The target is diaminopimelate epimerase from Bacillaceae.

Target sequence, possibly a single domain of the enzyme: MSEDYAFRFHIKDSYPIDKPETKEAVVFTKIKTKAGDILFEGDVRVHVTSIGIFPVVKDIASAVSNKSLRQLLTAEVKRYVRPHRNFL

Starting minibinder sequence: SIKKEIFELLDREPSREDYKEFLKELIEKLKKGELSEKEKKVAKGFFDSFLKNVDKELSEEFLKLINQ

The two are predicted to dock like this:
């Protein structure tokens, strides 16, 4: 976890979508800096499949512009969603 | 639905006592036959991830009922 950012996540909803064996989770996401500035607060969709967990690229890109922060957000939301997958 | 109840619970940042009360509610629904087979699978998945260690006696009762 990066020491420069704080992430907070909550799953708001999940439902099947028109892709095989895929559930879409709607994840409330809040990102703060160390200084307490809110960089993003909103929903990130995450696709949960039998072969992996894939945050929606458009939602990641819309949330933050910084490339390294996008990579970190992708990793952090996947880590958050993984233990919830058994009831989505 | 049971899934919506789970999401509402998790959104409240539940304490151990909140998890325990939810487990009691699941047990009552199982006793009353109020969960469909699909809902039972969801409840079991949530139990395995978040409820199995909150209270030994309640966990044993849940497992007895869900496995009927």

All structures and effects on binding described here are computed estimates, presumably reasonable but not measured.

The first mutant makes three changes to the starting binder: Ile2Leu and Asp11Ser in helix 1, and Lys29Arg in helix 2. The old residues have no assignable contacts, because the starting design cannot be placed reliably on the target. The set can be thought of as an upgrade to predicted binding, and it becomes the template, the best design so far, on which further changes are made. Ser11 forms a backbone hydrogen bond with target Arg8 and rests against target His10, while Leu2 and Arg29 make no consistent contact. This suggests that position 11 is responsible, although no change is tested alone.

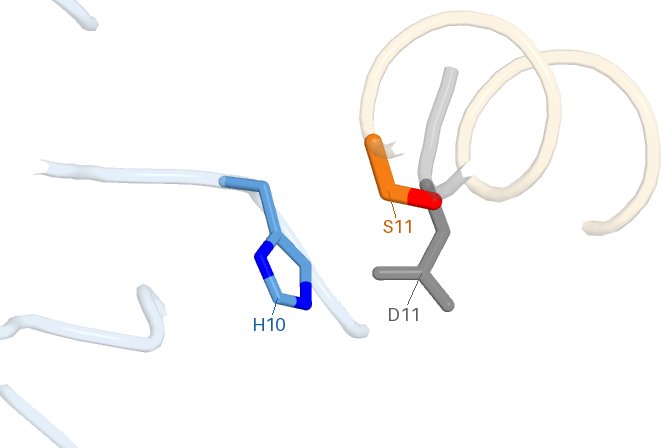
Asp11Ser beside target His10, with the old side chain in gray, the new one in orange and target residues in blue. In every panel, a dashed line is a polar contact in that particular model; the description keeps to bonds found in a majority of the models.

The second mutant combines Ile6Val in helix 1 with Gly45Asp and Phe50Ile in helix 3. In the template, Ile6 lies against target Phe87, Gly45 grazes target Asn86 and Phe87, and Phe50 covers target Pro83, His84 and Phe87. In the prediction, these changes seem to hurt binding badly, and they are discarded. No reliable bound arrangement remains. All three positions border target Phe87, so smaller hydrophobic side chains and an added charge may each disturb the packing around its ring.

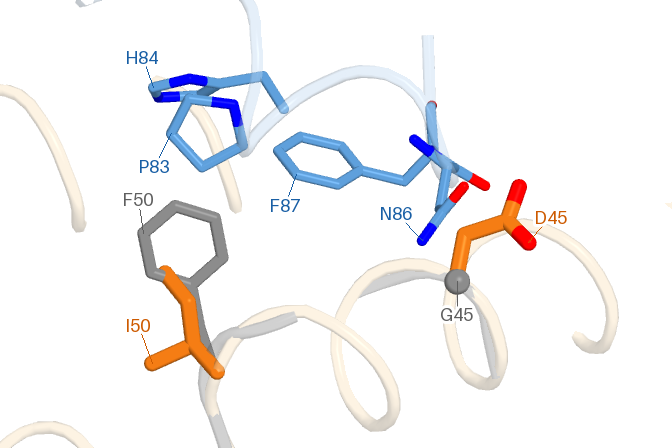
Phe50Ile and Gly45Asp with target Pro83, His84, Asn86 and Phe87.

Glu13Asp alters a binder loop residue that lies along target Arg8 and forms a salt bridge with it. When this change is applied, binding is expected to weaken, so the template keeps Glu13. The mutant's position on the target is uncertain. Aspartate retains the negative charge but is one methylene shorter, which suggests that reach matters here as well as charge.

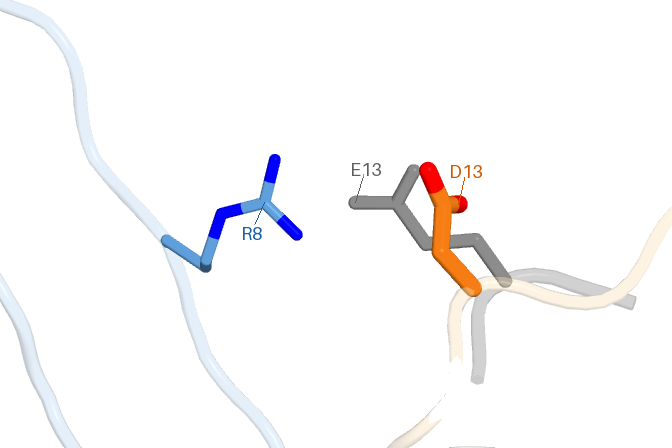
Glu13Asp beside target Arg8.

Phe50Leu replaces only the helix 3 ring that meets target Pro83, His84 and Phe87. Predicted affinity is diminished relative to the template, and Phe50 stays. The model gives no dependable complex. Leucine is also hydrophobic, so this patch probably favors the broad, flat face of an aromatic ring, a common partner for proline and for other rings.

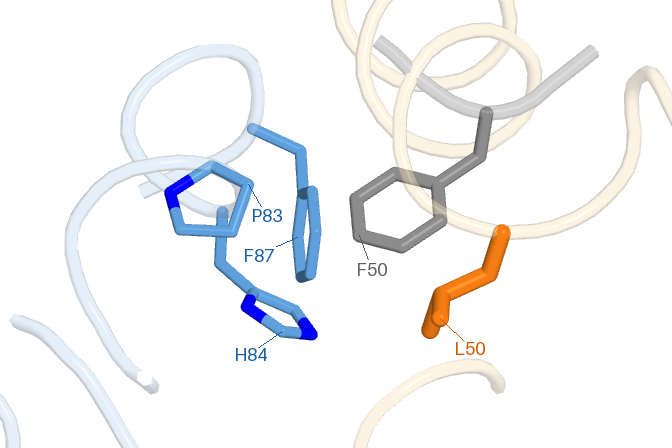
Phe50Leu with target Pro83, His84 and Phe87.

The fifth mutant carries Glu13Asn, Val42His and Phe50Pro. Glu13 pairs with target Arg8, Val42 in helix 3 brushes target Phe87, and Phe50 sits on the patch around target Pro83. The combination is best regarded as a large downgrade to modelled binding and is not kept. New contacts cannot be assigned with confidence. Asparagine cannot form the salt bridge, histidine adds polar bulk, and proline removes the aromatic ring and tends to break helices; any of these could contribute.

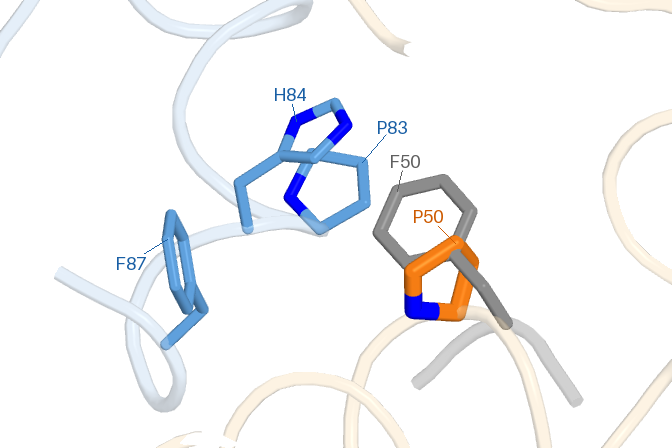
Phe50Pro with target Pro83, His84 and Phe87.

Ser11Ala removes the hydroxyl from the helix 1 residue that contacts target His10 and has a backbone hydrogen bond with target Arg8. The change seems to help computed binding, and this mutant becomes the template. Ala11 still rests on target His10, although the hydrogen bond is no longer seen. The contacts alone do not explain the gain. Alanine favors helices more than serine or the original aspartate does, so it may steady this part of the binder.

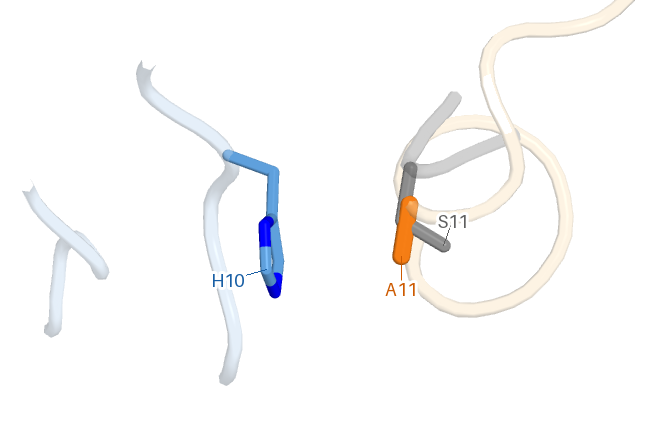
Ser11Ala beside target His10.

Ile66Val shortens a helix 4 side chain that has no persistent contact with the target. With this change applied, predicted binding should remain about the same, and the template retains Ile66. Val66 likewise does not engage the target, which probably explains why so conservative a substitution is tolerated.

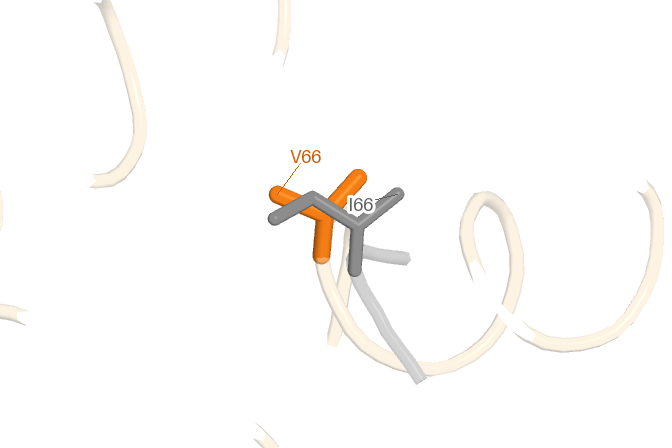
Ile66Val, with no target residue near enough to be drawn.

The eighth mutant places Lys41Asn, Phe46Thr and Phe50Leu in helix 3. Lys41 makes only glancing contact with target Asn86, Phe46 leans on target Phe87, and Phe50 meets that same ring along with target Pro83 and His84. Modelled affinity is greatly diminished, and the template stands. The binder no longer has a well-defined position. Phe50Leu is already unfavorable alone on an earlier template, and losing the neighboring Phe46 ring plausibly compounds the damage, though a role for Lys41Asn cannot be excluded.

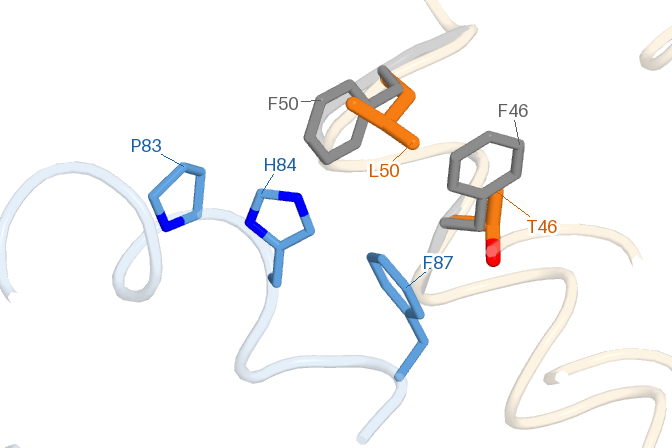
Phe50Leu and Phe46Thr with target Pro83, His84 and Phe87.

The ninth mutant combines Lys3Val, Glu13Tyr and Phe46Glu. Lys3 in helix 1 hydrogen-bonds to target Ser14 and lies against target Leu88, Glu13 pairs with target Arg8, and Phe46 contacts target Phe87. Together the changes amount to a severe downgrade to predicted binding, and none is adopted. No trustworthy complex emerges. Each removes the chemistry behind an existing contact (an amine, a negative charge or a nonpolar ring), so the loss may well be shared.

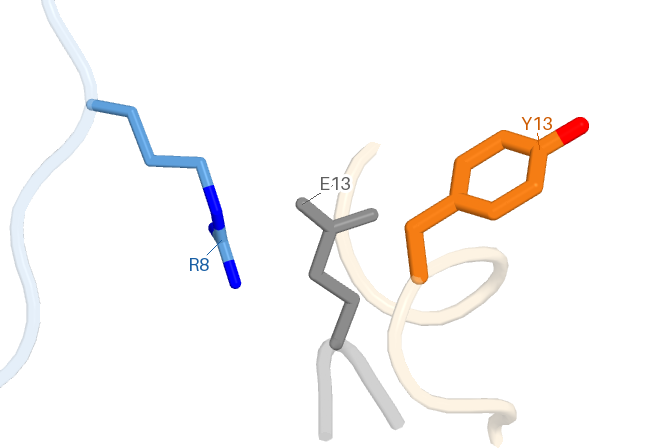
Glu13Tyr beside target Arg8.

Lys3Asn alters only the lysine that hydrogen-bonds to both the backbone and the side chain of target Ser14 while touching target Leu88. This seems to hurt modelled binding greatly, so Lys3 is retained. The mutant cannot be placed with any certainty. Asparagine can also donate hydrogen bonds, but it is uncharged and probably too short to reach the serine while lying along the leucine.

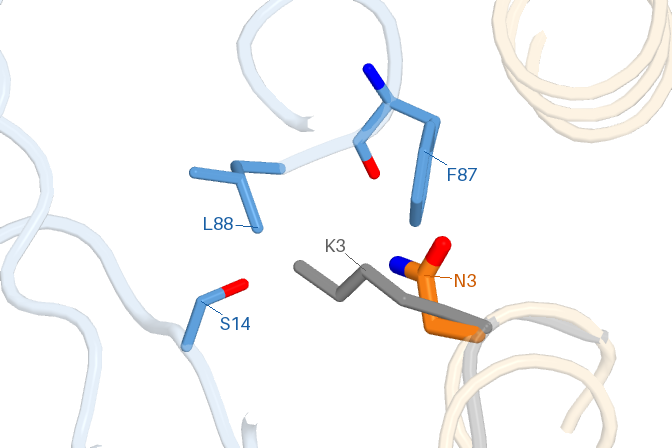
Lys3Asn with target Ser14, Phe87 and Leu88.

The eleventh mutant carries Phe7Ser and Leu10Tyr in helix 1 and Gly45Ser in helix 3. Phe7 spans target Ile11, Lys12, Asp13, Phe87 and Leu88; Leu10 rests on target Phe87; and Gly45 skims target Asn86 and Phe87. When these changes are applied, binding is expected to weaken sharply, and the template is unchanged. The bound arrangement is unresolved. Serine would leave much of the space filled by Phe7 empty, but crowding from the larger residues at positions 10 and 45 is also possible.

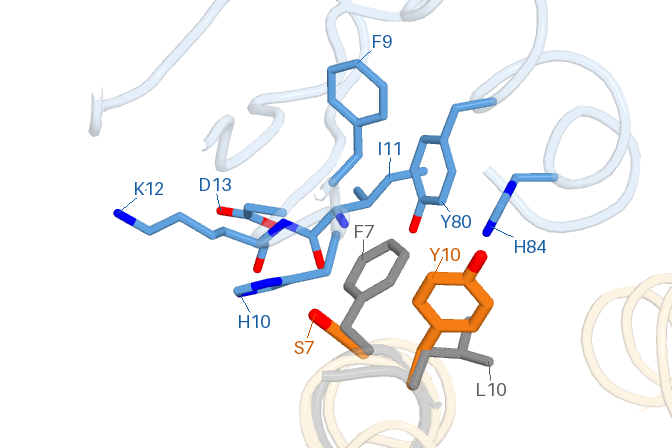
Phe7Ser and Leu10Tyr with nearby target residues, including Ile11, Lys12, Asp13, Tyr80 and His84.

Leu10Gln puts a polar amide in place of the helix 1 leucine that contacts target Phe87. Predicted affinity is greatly improved, and this mutant becomes the template. Gln10 forms a hydrogen bond with target His84. Elsewhere, binder Val42 now sits firmly against target Phe87 and binder Ser49 against target Pro83, while binder Phe7 loses its contact with target Phe87. The slender, flexible glutamine probably supplies a polar partner for the histidine, which leucine cannot do, and may let helix 3 settle more closely.

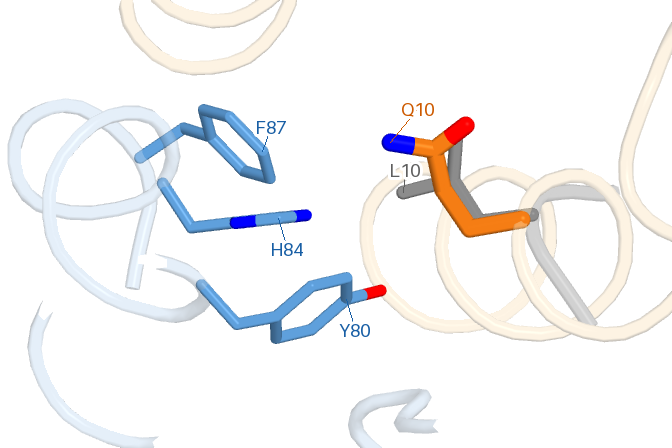
Leu10Gln with target Tyr80, His84 and Phe87.

Phe7Gln introduces the same amide one helical turn away, where the ring now contacts target Ile11, Asp13, Ser14 and Leu88. It can be read as a large downgrade to computed binding, and Phe7 stays. The model finds no convincing placement. Position 7 apparently needs a broad nonpolar surface between the target's strand and loop, so what suits position 10 does not transfer to it.

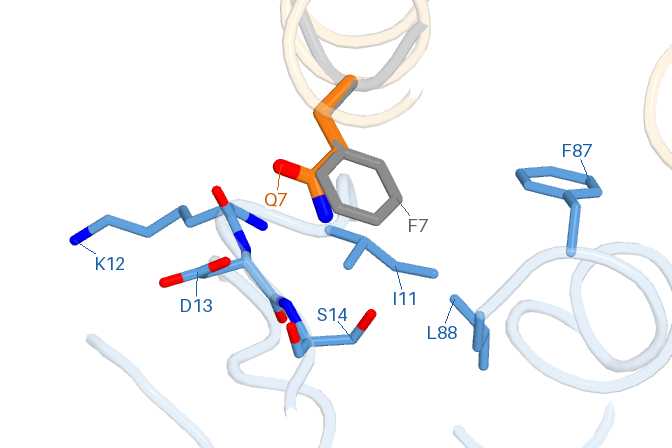
Phe7Gln with target Ile11, Lys12, Asp13, Ser14, Phe87 and Leu88.

Ser49Pro changes a helix 3 residue that nestles against target Pro83 and hydrogen-bonds to its backbone. In the model, the change seems to hurt binding severely, and it is dropped. No reliable contacts can be read from the mutant. Proline has neither a hydroxyl nor a backbone amide hydrogen, so it probably both removes the bond and distorts the helix next to binder Phe50.

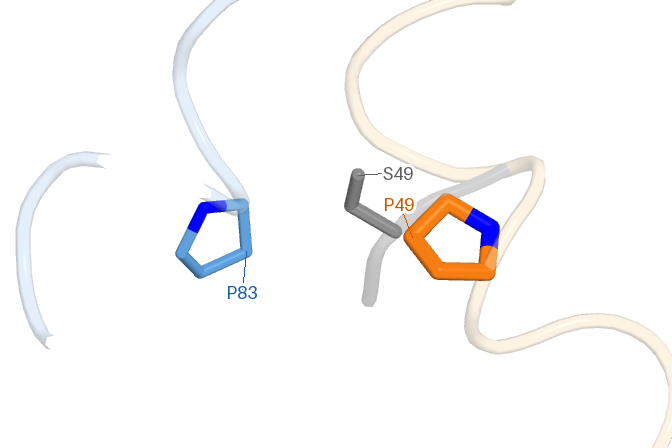
Ser49Pro beside target Pro83.

The fifteenth mutant joins Phe7His, Ser49Ala and Phe50Ile. Phe7 bridges the target's strand and its Leu88, Ser49 bonds to target Pro83, and Phe50 covers target Pro83, His84 and Phe87. With these changes applied, the predicted interaction should weaken substantially, so the template is kept. The binder's placement becomes uncertain. A smaller polar ring, a missing hydroxyl and a branched aliphatic side chain could each be costly, and their effects cannot be separated.

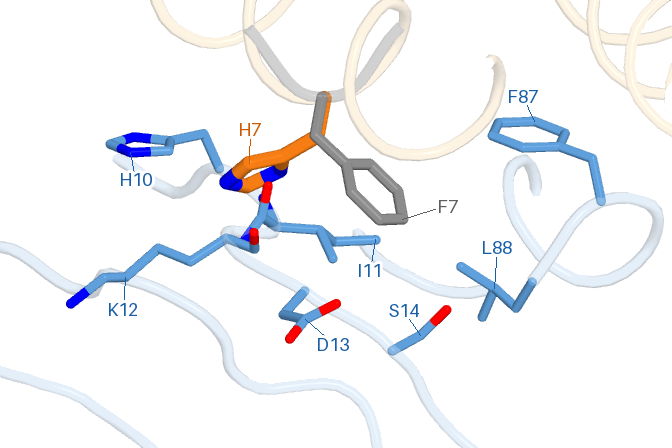
Phe7His with target His10, Ile11, Lys12, Asp13, Ser14, Phe87 and Leu88.

Phe50Leu recurs alone, now on the template containing Gln10 and Ala11, where Phe50 still meets target Pro83, His84 and Phe87. Computed affinity falls far below that of the template, which keeps Phe50. Again no dependable complex is obtained. The gains in helix 1 apparently do not make this ring dispensable.

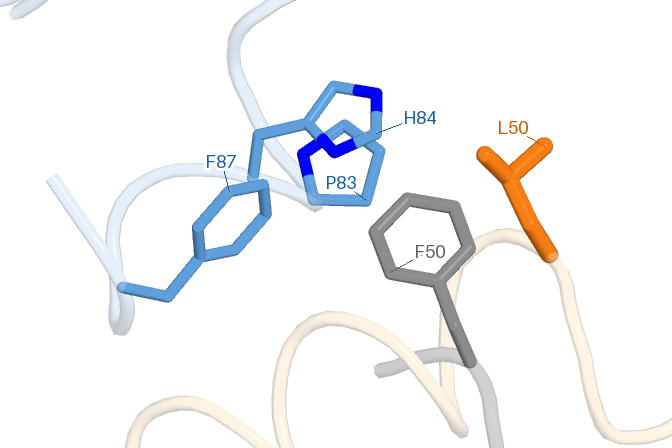
Phe50Leu beside target Pro83, His84 and Phe87.

Phe7Arg places a long, positively charged side chain where the ring contacts target Ile11, Asp13, Ser14 and Leu88. It counts as a major downgrade to predicted binding and is not carried forward. The mutant has no well-supported position on the target. Although arginine could in principle pair with target Asp13, the result suggests, as does Phe7Gln, that nonpolar packing matters more here.

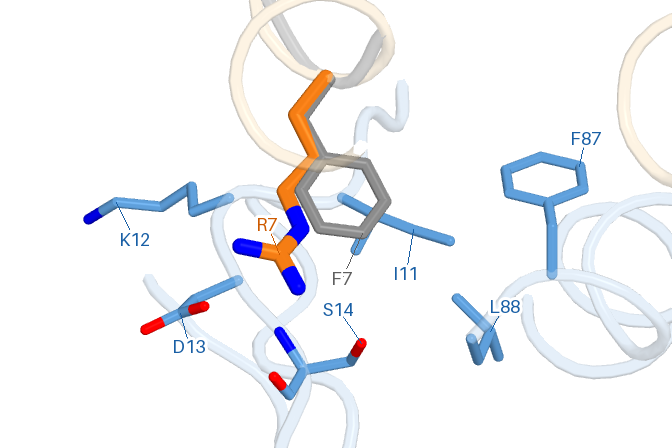
Phe7Arg with target Ile11, Lys12, Asp13, Ser14, Phe87 and Leu88.

The best design overall is the Leu10Gln mutant, which differs from the start by Ile2Leu, Leu10Gln, Asp11Ala (by way of serine) and Lys29Arg. Its interface is modelled with confidence, and it is predicted to bind far better than the starting design.

Final minibinder sequence: SLKKEIFELQAREPSREDYKEFLKELIERLKKGELSEKEKKVAKGFFDSFLKNVDKELSEEFLKLINQ

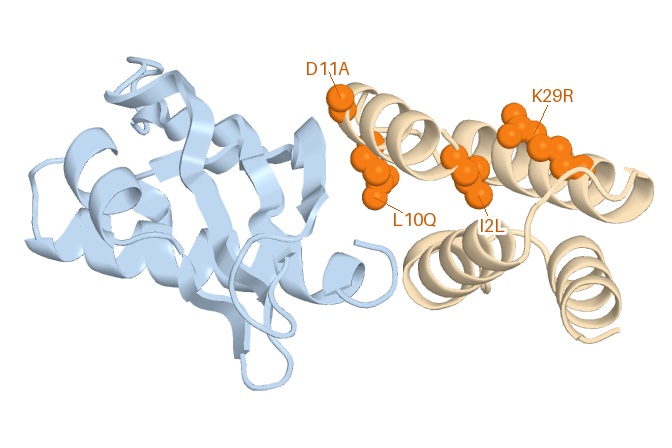
The whole final complex, with the target in pale blue, the binder in pale orange and the side chains that differ from the start as orange spheres.

The predictions favor a binder that engages both the target's strand residues from Arg8 to Ser14 and its helix and loop from Pro83 to Leu88. Along the strand, they favor a long, charged lysine at binder position 3 for target Ser14, phenylalanine at 7 between target Ile11 and Leu88, a small alanine at 11 against target His10, and glutamate at 13 to reach target Arg8. Binder Lys4 adds a salt bridge with target Asp13, though its contribution is untested.

On the adjoining patch, the predictions favor glutamine at binder position 10 to hydrogen-bond with target His84, serine at 49 for the backbone of target Pro83, and an aromatic ring at 50. Binder Ile6, Val42 and Phe46 complete a hydrophobic surround for target Phe87, although they are varied only in combination with other changes. The predictions argue against shortening binder Lys3 or Glu13, placing polar or charged side chains at 7, exchanging the ring at 50 for an aliphatic group, and introducing proline into helix 3.